# Shaping a nanobody against an ACB domain-containing protein

A phenylalanine on a loop of the target, an ACB domain-containing protein, nestles against this nanobody's framework, while the binder's CDR3 reaches across to neighboring helices.

Target sequence: MTDQETEFKRAQEYIQKAPSNGDTSNEDKLKYYAYYKQATEGPATGKRPGVFDLVARYKYDAWAKLGKLSKEEAMAGYVKTLEQSAPEWRKYFEQTTSKL

Starting nanobody: EVQLLESGGGLVQPGGSLRLSCAASGFTLSKFGMSWVRQAPGKGPEWVSGIFDGPDDIYYADSVKGRFTISRDNSKNTLYLQMNSLRAEDTAVYYCARHSNILTDENETYRGQGTLVTVSS

Predicted complex (target, then binder):
């Protein structure tokens, strides 16, 4: 696992588990979703979701806007988005790792 | 268990009003985006209105702007749709739906069984 992949997986865990992430804007949430999908599945595929879930449509559109962005570039984009909103996010893992 | 229960539908004359309710249980309604979606007989579903992030992030389909108002009462865990100046073309089954979470890959959409609104002379 590369250092970049390690950083990406830690950033995902932070977004899902850290107690201070409740103020993330919808714009940033869509960036996290889109970069995650691009990094794990590549460019957008499938049909745009229907109208019962307009949020799913926004998620698809955000992913599709990344076009042919590489998986590595998507991992970097995810981490960069987190660094801009939570510059000290890596400290969460220093405490968690030292307890193991 | 997540449940949504729509009520308040019925028969109303053109120009009349109805208020639909959607009682939520199994989750805190204010923590999720919510929408009203309607489906007229023999037609595909049409999104009507939604509350997304926070109380001021409210949107309406052009067909209902100025006539319908979406709101919620967090103390009752209930979503509302106030429908005024009703027209025959508003006849449909109305569903409330909880949006998927933006940050997850989960695509499951929760909705109720619907409430029928009939606008007829």
């Amino acid at each position: 696992m590369t250092d970049q992949e390690t950083e990406f997986k830690r950033a995902q865990e932070y977004i899902q588990k850290a107690p201070s992430n409740g103020d993330t804007s919808n714009e940033d949430k869509l960036k996290y979703y889109a970069y995650y999908k691009q990094a794990t599945e590549g460019p957008a595929t499938g049909k745009r979701p229907g109208v019962f879930d307009l949020v799913a449509r926004y998620k698809y559109d955000a992913w599709a806007k990344l076009g042919k962005l590489s998986k590595e570039e998507a991992m970097a984009g995810y981490v960069k988005t987190l660094e801009q909103s939570a510059p000290e996010w890596r400290k969460y893992f220093e405490q968690t790792t030292s307890k193991l | 268990e997540v449940q949504l229960l729509e009520s308040g539908g019925g028969l109303v004359q053109p120009g009349g009003s109805l208020r639909l309710s959607c009682a939520a249980s199994g989750f805190t309604l204010s923590k999720f985006g919510m929408s009203w979606v309607r489906q007229a007989p023999g037609k595909g579903p049409e999104w009507v209105s939604g509350i997304f992030d926070g109380p001021d992030d409210i949107y309406y389909a052009d067909s209902v702007k100025g006539r319908f108002t979406i709101s919620r009462d967090n103390s009752k865990n209930t979503l509302y749709l106030q429908m005024n100046s009703l027209r025959a073309e508003d006849t449909a089954v109305y569903y409330c739906a909880r949006h998927s979470n933006i940050l997850t890959d989960e695509n499951e959409t929760y909705r109720g069984q619907g409430t029928l609104v009939t606008v007829s002379s």

Every structure and binding effect here is computed, not measured. Numbering is sequential along each chain and follows no antibody scheme. Each variant is built from, and compared with, the best design so far, called the parent.

## p.Phe52Leu

The binder's own Phe52, in CDR2, rests on target Val55. What does leucine do here?

The swap is predicted to be harmless, but the parent stays. Leucine only grazes target Leu54 and Tyr58, suggesting that the ring's contact is dispensable.

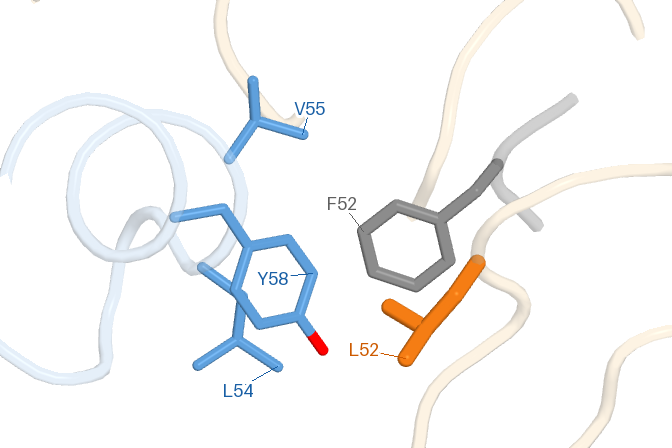
p.Phe52Leu near target Leu54, Val55 and Tyr58, with the old side chain gray, the new orange and target residues blue. The close-ups each come from a single predicted structure, whose polar contacts are dashed; the text follows the consensus of the predictions, so the two can differ.

## p.His99Leu

His99 in CDR3 also lies against target Val55. How does leucine compare?

Computed binding goes up sharply, and this variant becomes the parent. Leucine touches target Asp53 as well as Val55, and its nonpolar side chain probably suits this largely hydrophobic loop.

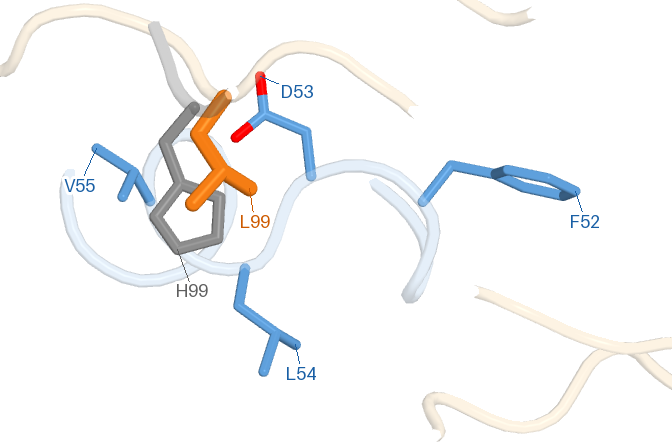
p.His99Leu beside target Asp53 and Val55.

## p.Leu99His, p.Ser100Trp, p.Ile102Lys and p.Thr109Ala

In CDR3, Leu99 touches target Asp53 and Val55, Ser100 hydrogen-bonds to target Asp53, Ile102 meets target Asn26, Lys29 and Leu30, and Thr109 brushes target Phe52. What if all four change?

Together they are predicted to impair binding severely. No reliable arrangement of the complex emerges, and no single swap can be blamed.

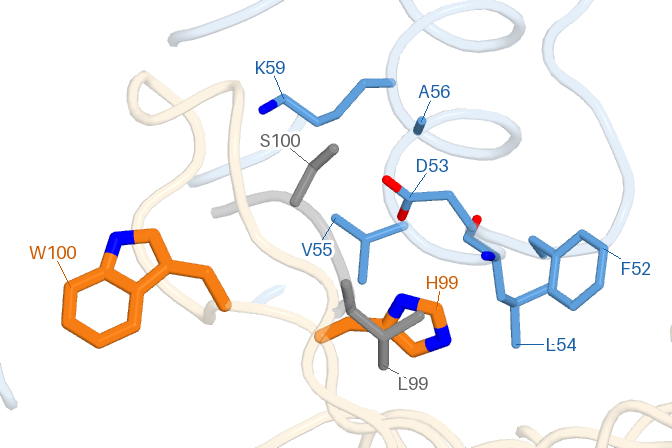
p.Leu99His and p.Ser100Trp near target Asp53, Val55 and Lys59.

## p.Ser100Asp

Binder Ser100 hydrogen-bonds to target Asp53 through both backbone and side chain. What follows from aspartate?

The variant is predicted to bind far more weakly. It cannot be placed with confidence, though repulsion between the two carboxylates is a plausible cause.

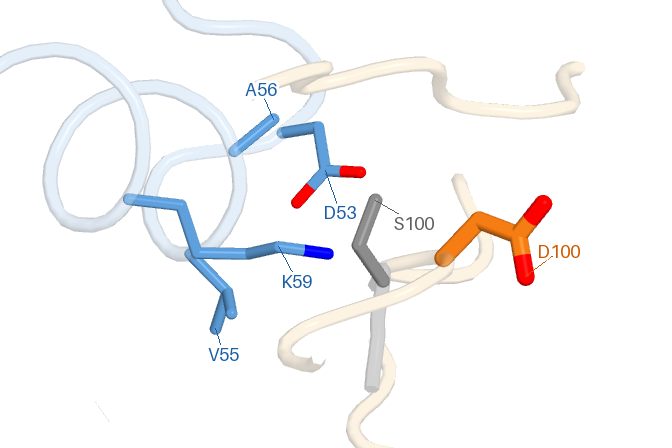
p.Ser100Asp laid onto the parent's pose, near target Asp53 and Lys59.

## p.Ile102Met

Binder Ile102 sits against the target's helical Asn26, Lys29 and Leu30. How does methionine fare?

Computed binding goes down. Methionine keeps those neighbors and adds target Val55, while binder Asp53 gains a salt bridge to target Lys29, so the contacts do not explain the loss.

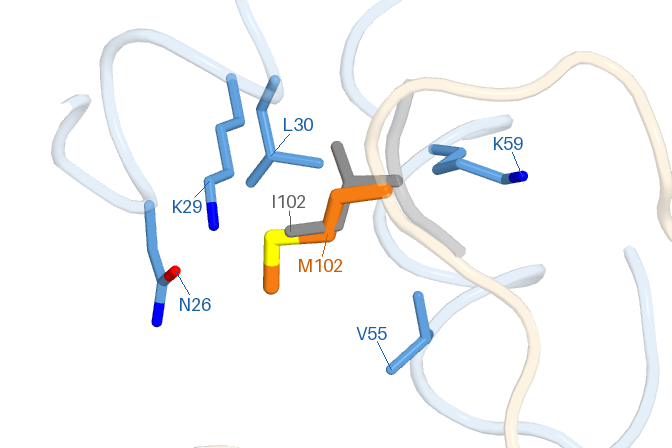
p.Ile102Met among target Asn26, Lys29, Leu30 and Val55.

## p.Gly33Ala, p.Pro55Asn, p.Asp57Glu and p.Leu99Glu

Gly33 in CDR1 and Pro55 and Asp57 in CDR2 have no lasting target contacts, whereas Leu99 touches target Asp53 and Val55. What do these swaps do together?

The combination is predicted to be harmful. Glu99 hydrogen-bonds to the backbone of target Leu54 and Val55, but binder Ser100 loses its bonds to target Asp53, which may outweigh that gain.

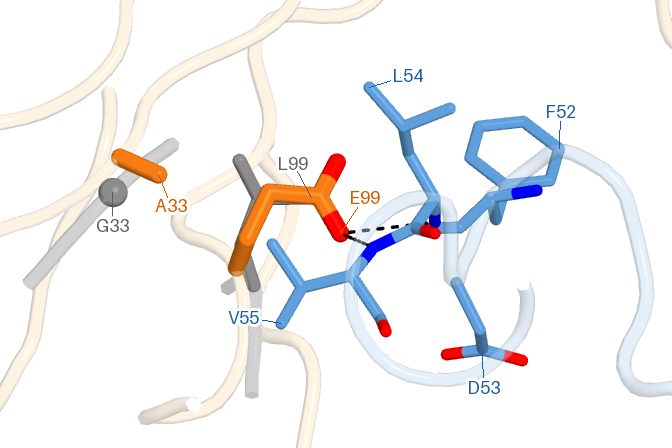
p.Leu99Glu and p.Gly33Ala near target Asp53, Leu54 and Val55.

## p.Leu99Arg

What happens when arginine takes binder Leu99's place against target Asp53 and Val55?

Computed binding drops steeply, leaving no trustworthy pose. Although arginine could pair with aspartate, it may be too long for this space.

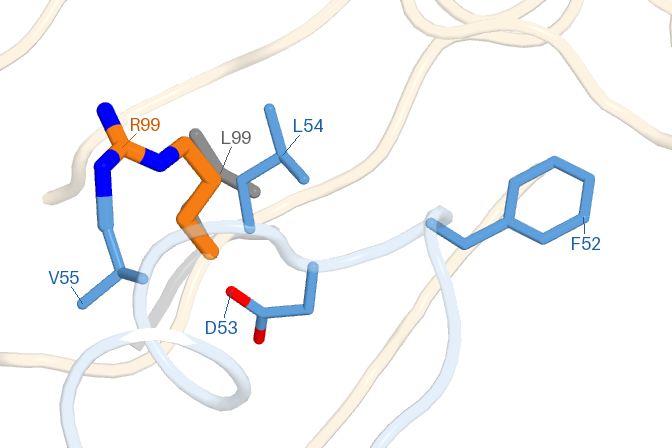
p.Leu99Arg beside target Asp53 and Val55.

## p.Asn101Arg

Asn101 in CDR3 bonds through its backbone to target Lys59. Does a swap to arginine matter?

It is predicted to be very harmful. The complex is too uncertain to read contacts from, but a positive charge near that lysine may be repelled.

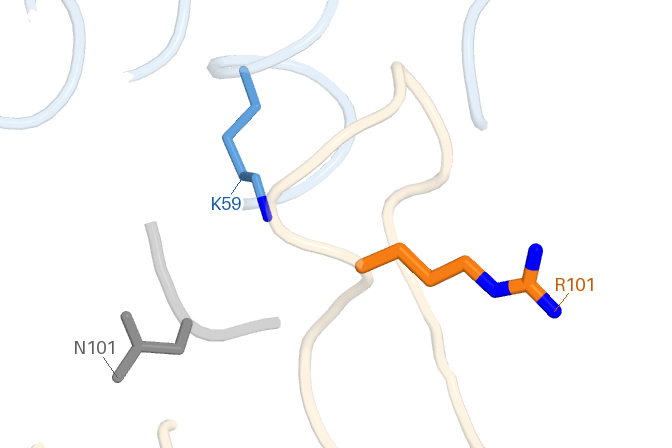
p.Asn101Arg laid onto the parent's pose, near target Lys59.

## p.Phe52Pro

Binder Phe52 still leans on target Val55. What is the effect of proline?

Much weaker binding is predicted. Proline just brushes target Asn26, and despite new hydrogen bonds elsewhere, target Asp53 loses its contacts with binder Leu99 and the Ser100 backbone. Proline's rigidity may distort CDR2 and shift the interface.

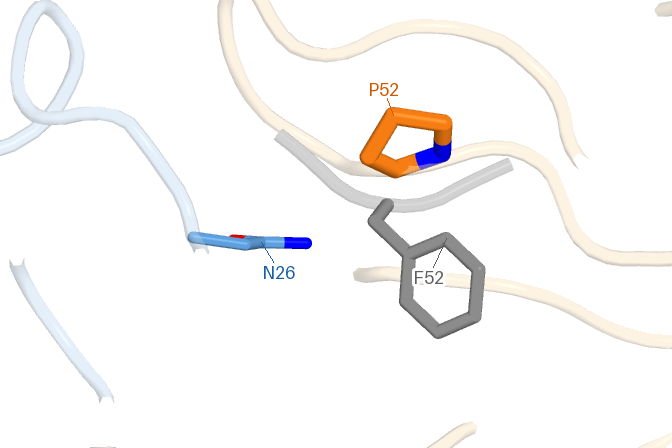
p.Phe52Pro near target Asn26, with the parent laid onto the new pose.

## p.Thr104Ser

Thr104 in CDR3 makes a backbone hydrogen bond to target Lys59. What comes of removing its methyl group?

The swap is predicted to be helpful and is carried forward. The backbone bond remains, binder Asp53 forms a salt bridge with target Lys29, and binder Asp57 bonds to target Asn26. The smaller residue may let the loops settle differently.

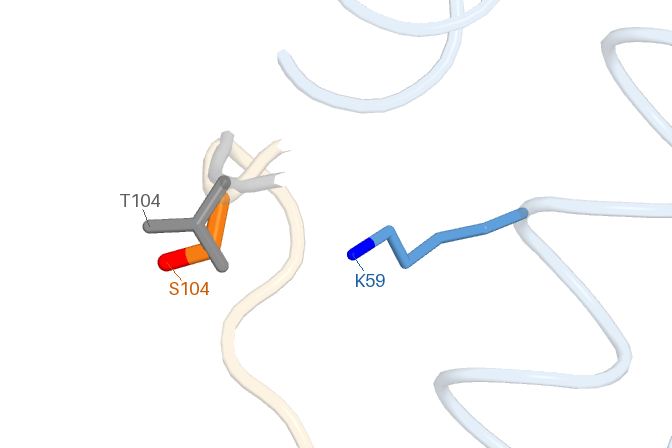
p.Thr104Ser beside target Lys59.

## p.Gly33Ala, p.Phe52Leu, p.Leu99Glu and p.Asn101Gln

Binder Gly33 has no stable partner, binder Phe52 and Leu99 share target Val55, Leu99 also meets target Asp53, and Asn101 bonds to target Lys59. How does this set perform?

Computed binding is about unchanged, so the parent stays. Gln101 preserves the backbone bond. Glu99 bonds to the backbone of target Val55, perhaps offsetting its unfavorable closeness to target Asp53, though the other swaps could also compensate.

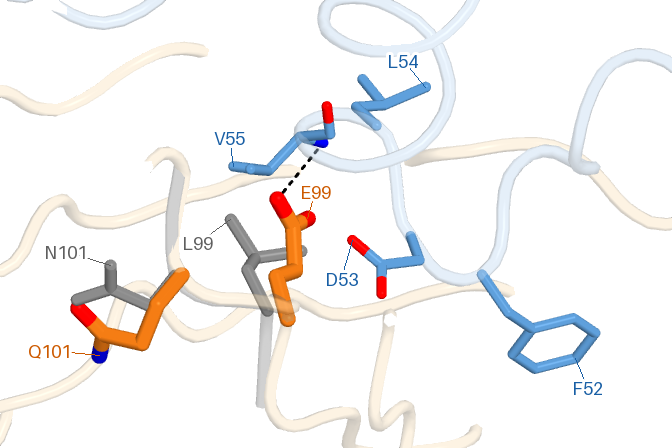
p.Leu99Glu and p.Asn101Gln with target Asp53, Leu54 and Val55.

## p.Ala97Leu

Ala97, at the base of CDR3, scarcely reaches target Phe52. What does a larger side chain bring?

It is predicted to impair binding greatly. Leucine does press on the ring, but binder Phe52 leaves target Val55, and Leu99 and the Ser100 backbone let go of target Asp53. The bulk probably displaces the target loop.

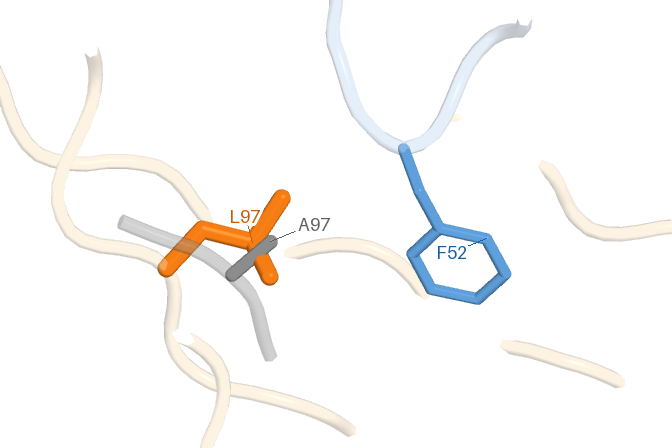
p.Ala97Leu beside target Phe52.

## p.Ser100Asn

Binder Ser100 offers its hydroxyl and backbone to target Asp53. How does an uncharged amide compare?

Computed binding falls a long way. Asparagine keeps the backbone bond, but its side chain meets target Val55, Ala56 and Lys59 instead. Serine's small size and hydroxyl bond appear hard to replace.

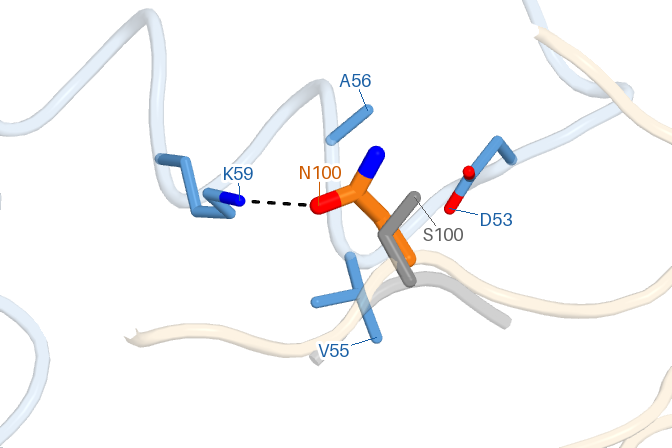
p.Ser100Asn among target Asp53, Val55, Ala56 and Lys59.

## p.Phe32Tyr, p.Phe52Met, p.Asp57Glu and p.Asn101Gln

Phe32 in CDR1 lacks a steady contact, while binder Phe52, Asp57 and Asn101 engage target Val55, Asn26 and Lys59, respectively. What results from swapping all four?

This variant is predicted to bind more tightly and becomes the parent. Met52 and Gln101 keep their predecessors' contacts, Tyr32 gains none, Glu57 only skims target Asn26, and the salt bridge to target Lys29 disappears. These contacts leave the gain unexplained, and no swap can take individual credit.

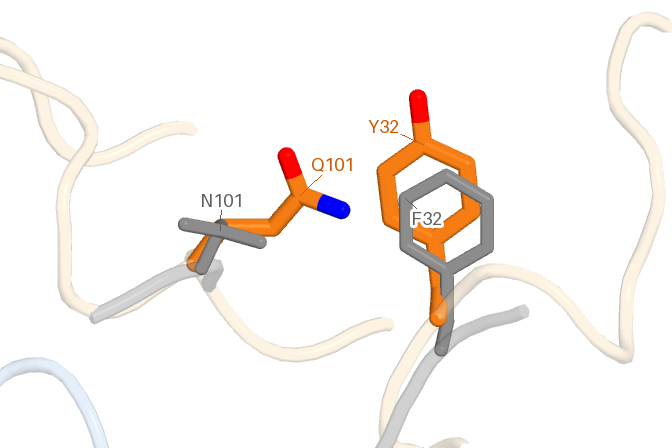
p.Asn101Gln and p.Phe32Tyr, with no target residue close enough to draw.

## p.Glu57Ile, p.Gln101Arg, p.Leu103Phe and p.Asn107Leu

Binder Glu57 skims target Asn26, Leu103 touches target Lys29, and Gln101 and Asn107 bond to target Lys59, with Asn107 also against target Ala56. Where do these swaps lead?

They are predicted to be strongly harmful. Phe103 adds contacts with target Ile15 and Tyr32, but Leu107 disengages and binder Thr109 loses target Asp53. Arg101, already unfavorable alone, may contribute despite keeping its backbone bond.

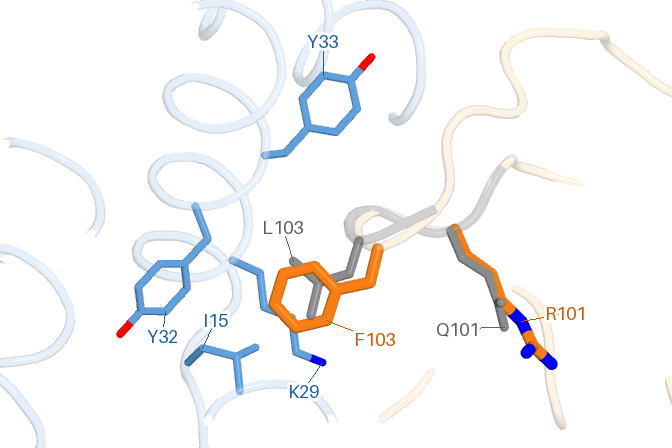
p.Leu103Phe and p.Gln101Arg with target Ile15, Lys29, Tyr32 and Tyr33.

## p.Glu108Val

Glu108 in CDR3 has no persistent target contact. What does valine change?

The variant is predicted to bind more weakly. Valine makes only glancing contact with target Asp53, which offers no clear explanation.

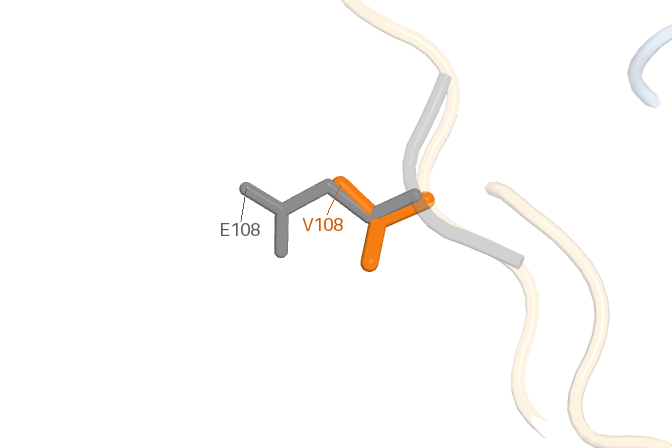
p.Glu108Val, with no target residue close enough to draw.

## The final design and what the target favors

The best design carries p.Phe32Tyr, p.Phe52Met, p.Asp57Glu, p.His99Leu, p.Asn101Gln and p.Thr104Ser. It has a confidently modelled interface and is predicted to bind far more tightly than the starting nanobody.

Final sequence: EVQLLESGGGLVQPGGSLRLSCAASGFTLSKYGMSWVRQAPGKGPEWVSGIMDGPDEIYYADSVKGRFTISRDNSKNTLYLQMNSLRAEDTAVYYCARLSQILSDENETYRGQGTLVTVSS

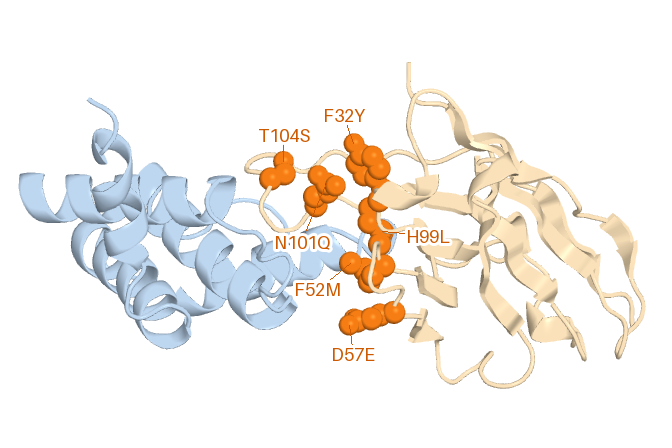
The final complex, with the target pale blue, the binder pale orange and side chains that differ from the start as orange spheres.

The predictions favor a largely nonpolar cradle for the target's Val51 to Val55 stretch. Binder Val37, Pro45, Trp47, Tyr95 and Arg111, all left unvaried, supply the framework contacts. Leucine is the preferred residue at binder position 99, and Ser100 provides a small hydroxyl partner for target Asp53. Binder position 52 accepts phenylalanine, leucine or methionine.

Along the target helices, the favored binder sets Ile102 against Asn26, Lys29 and Leu30, and pairs Asp105 with target Lys37. It holds target Lys59 with uncharged residues: Asn107 and the backbones of Gln101 and the small Ser104.

In the binder, the predictions argue against arginine at 99 or 101, proline at 52, leucine's bulk at 97, methionine at 102, valine at 108 and larger residues at 100. Added contacts tend not to help when the hold on target Asp53 is loosened.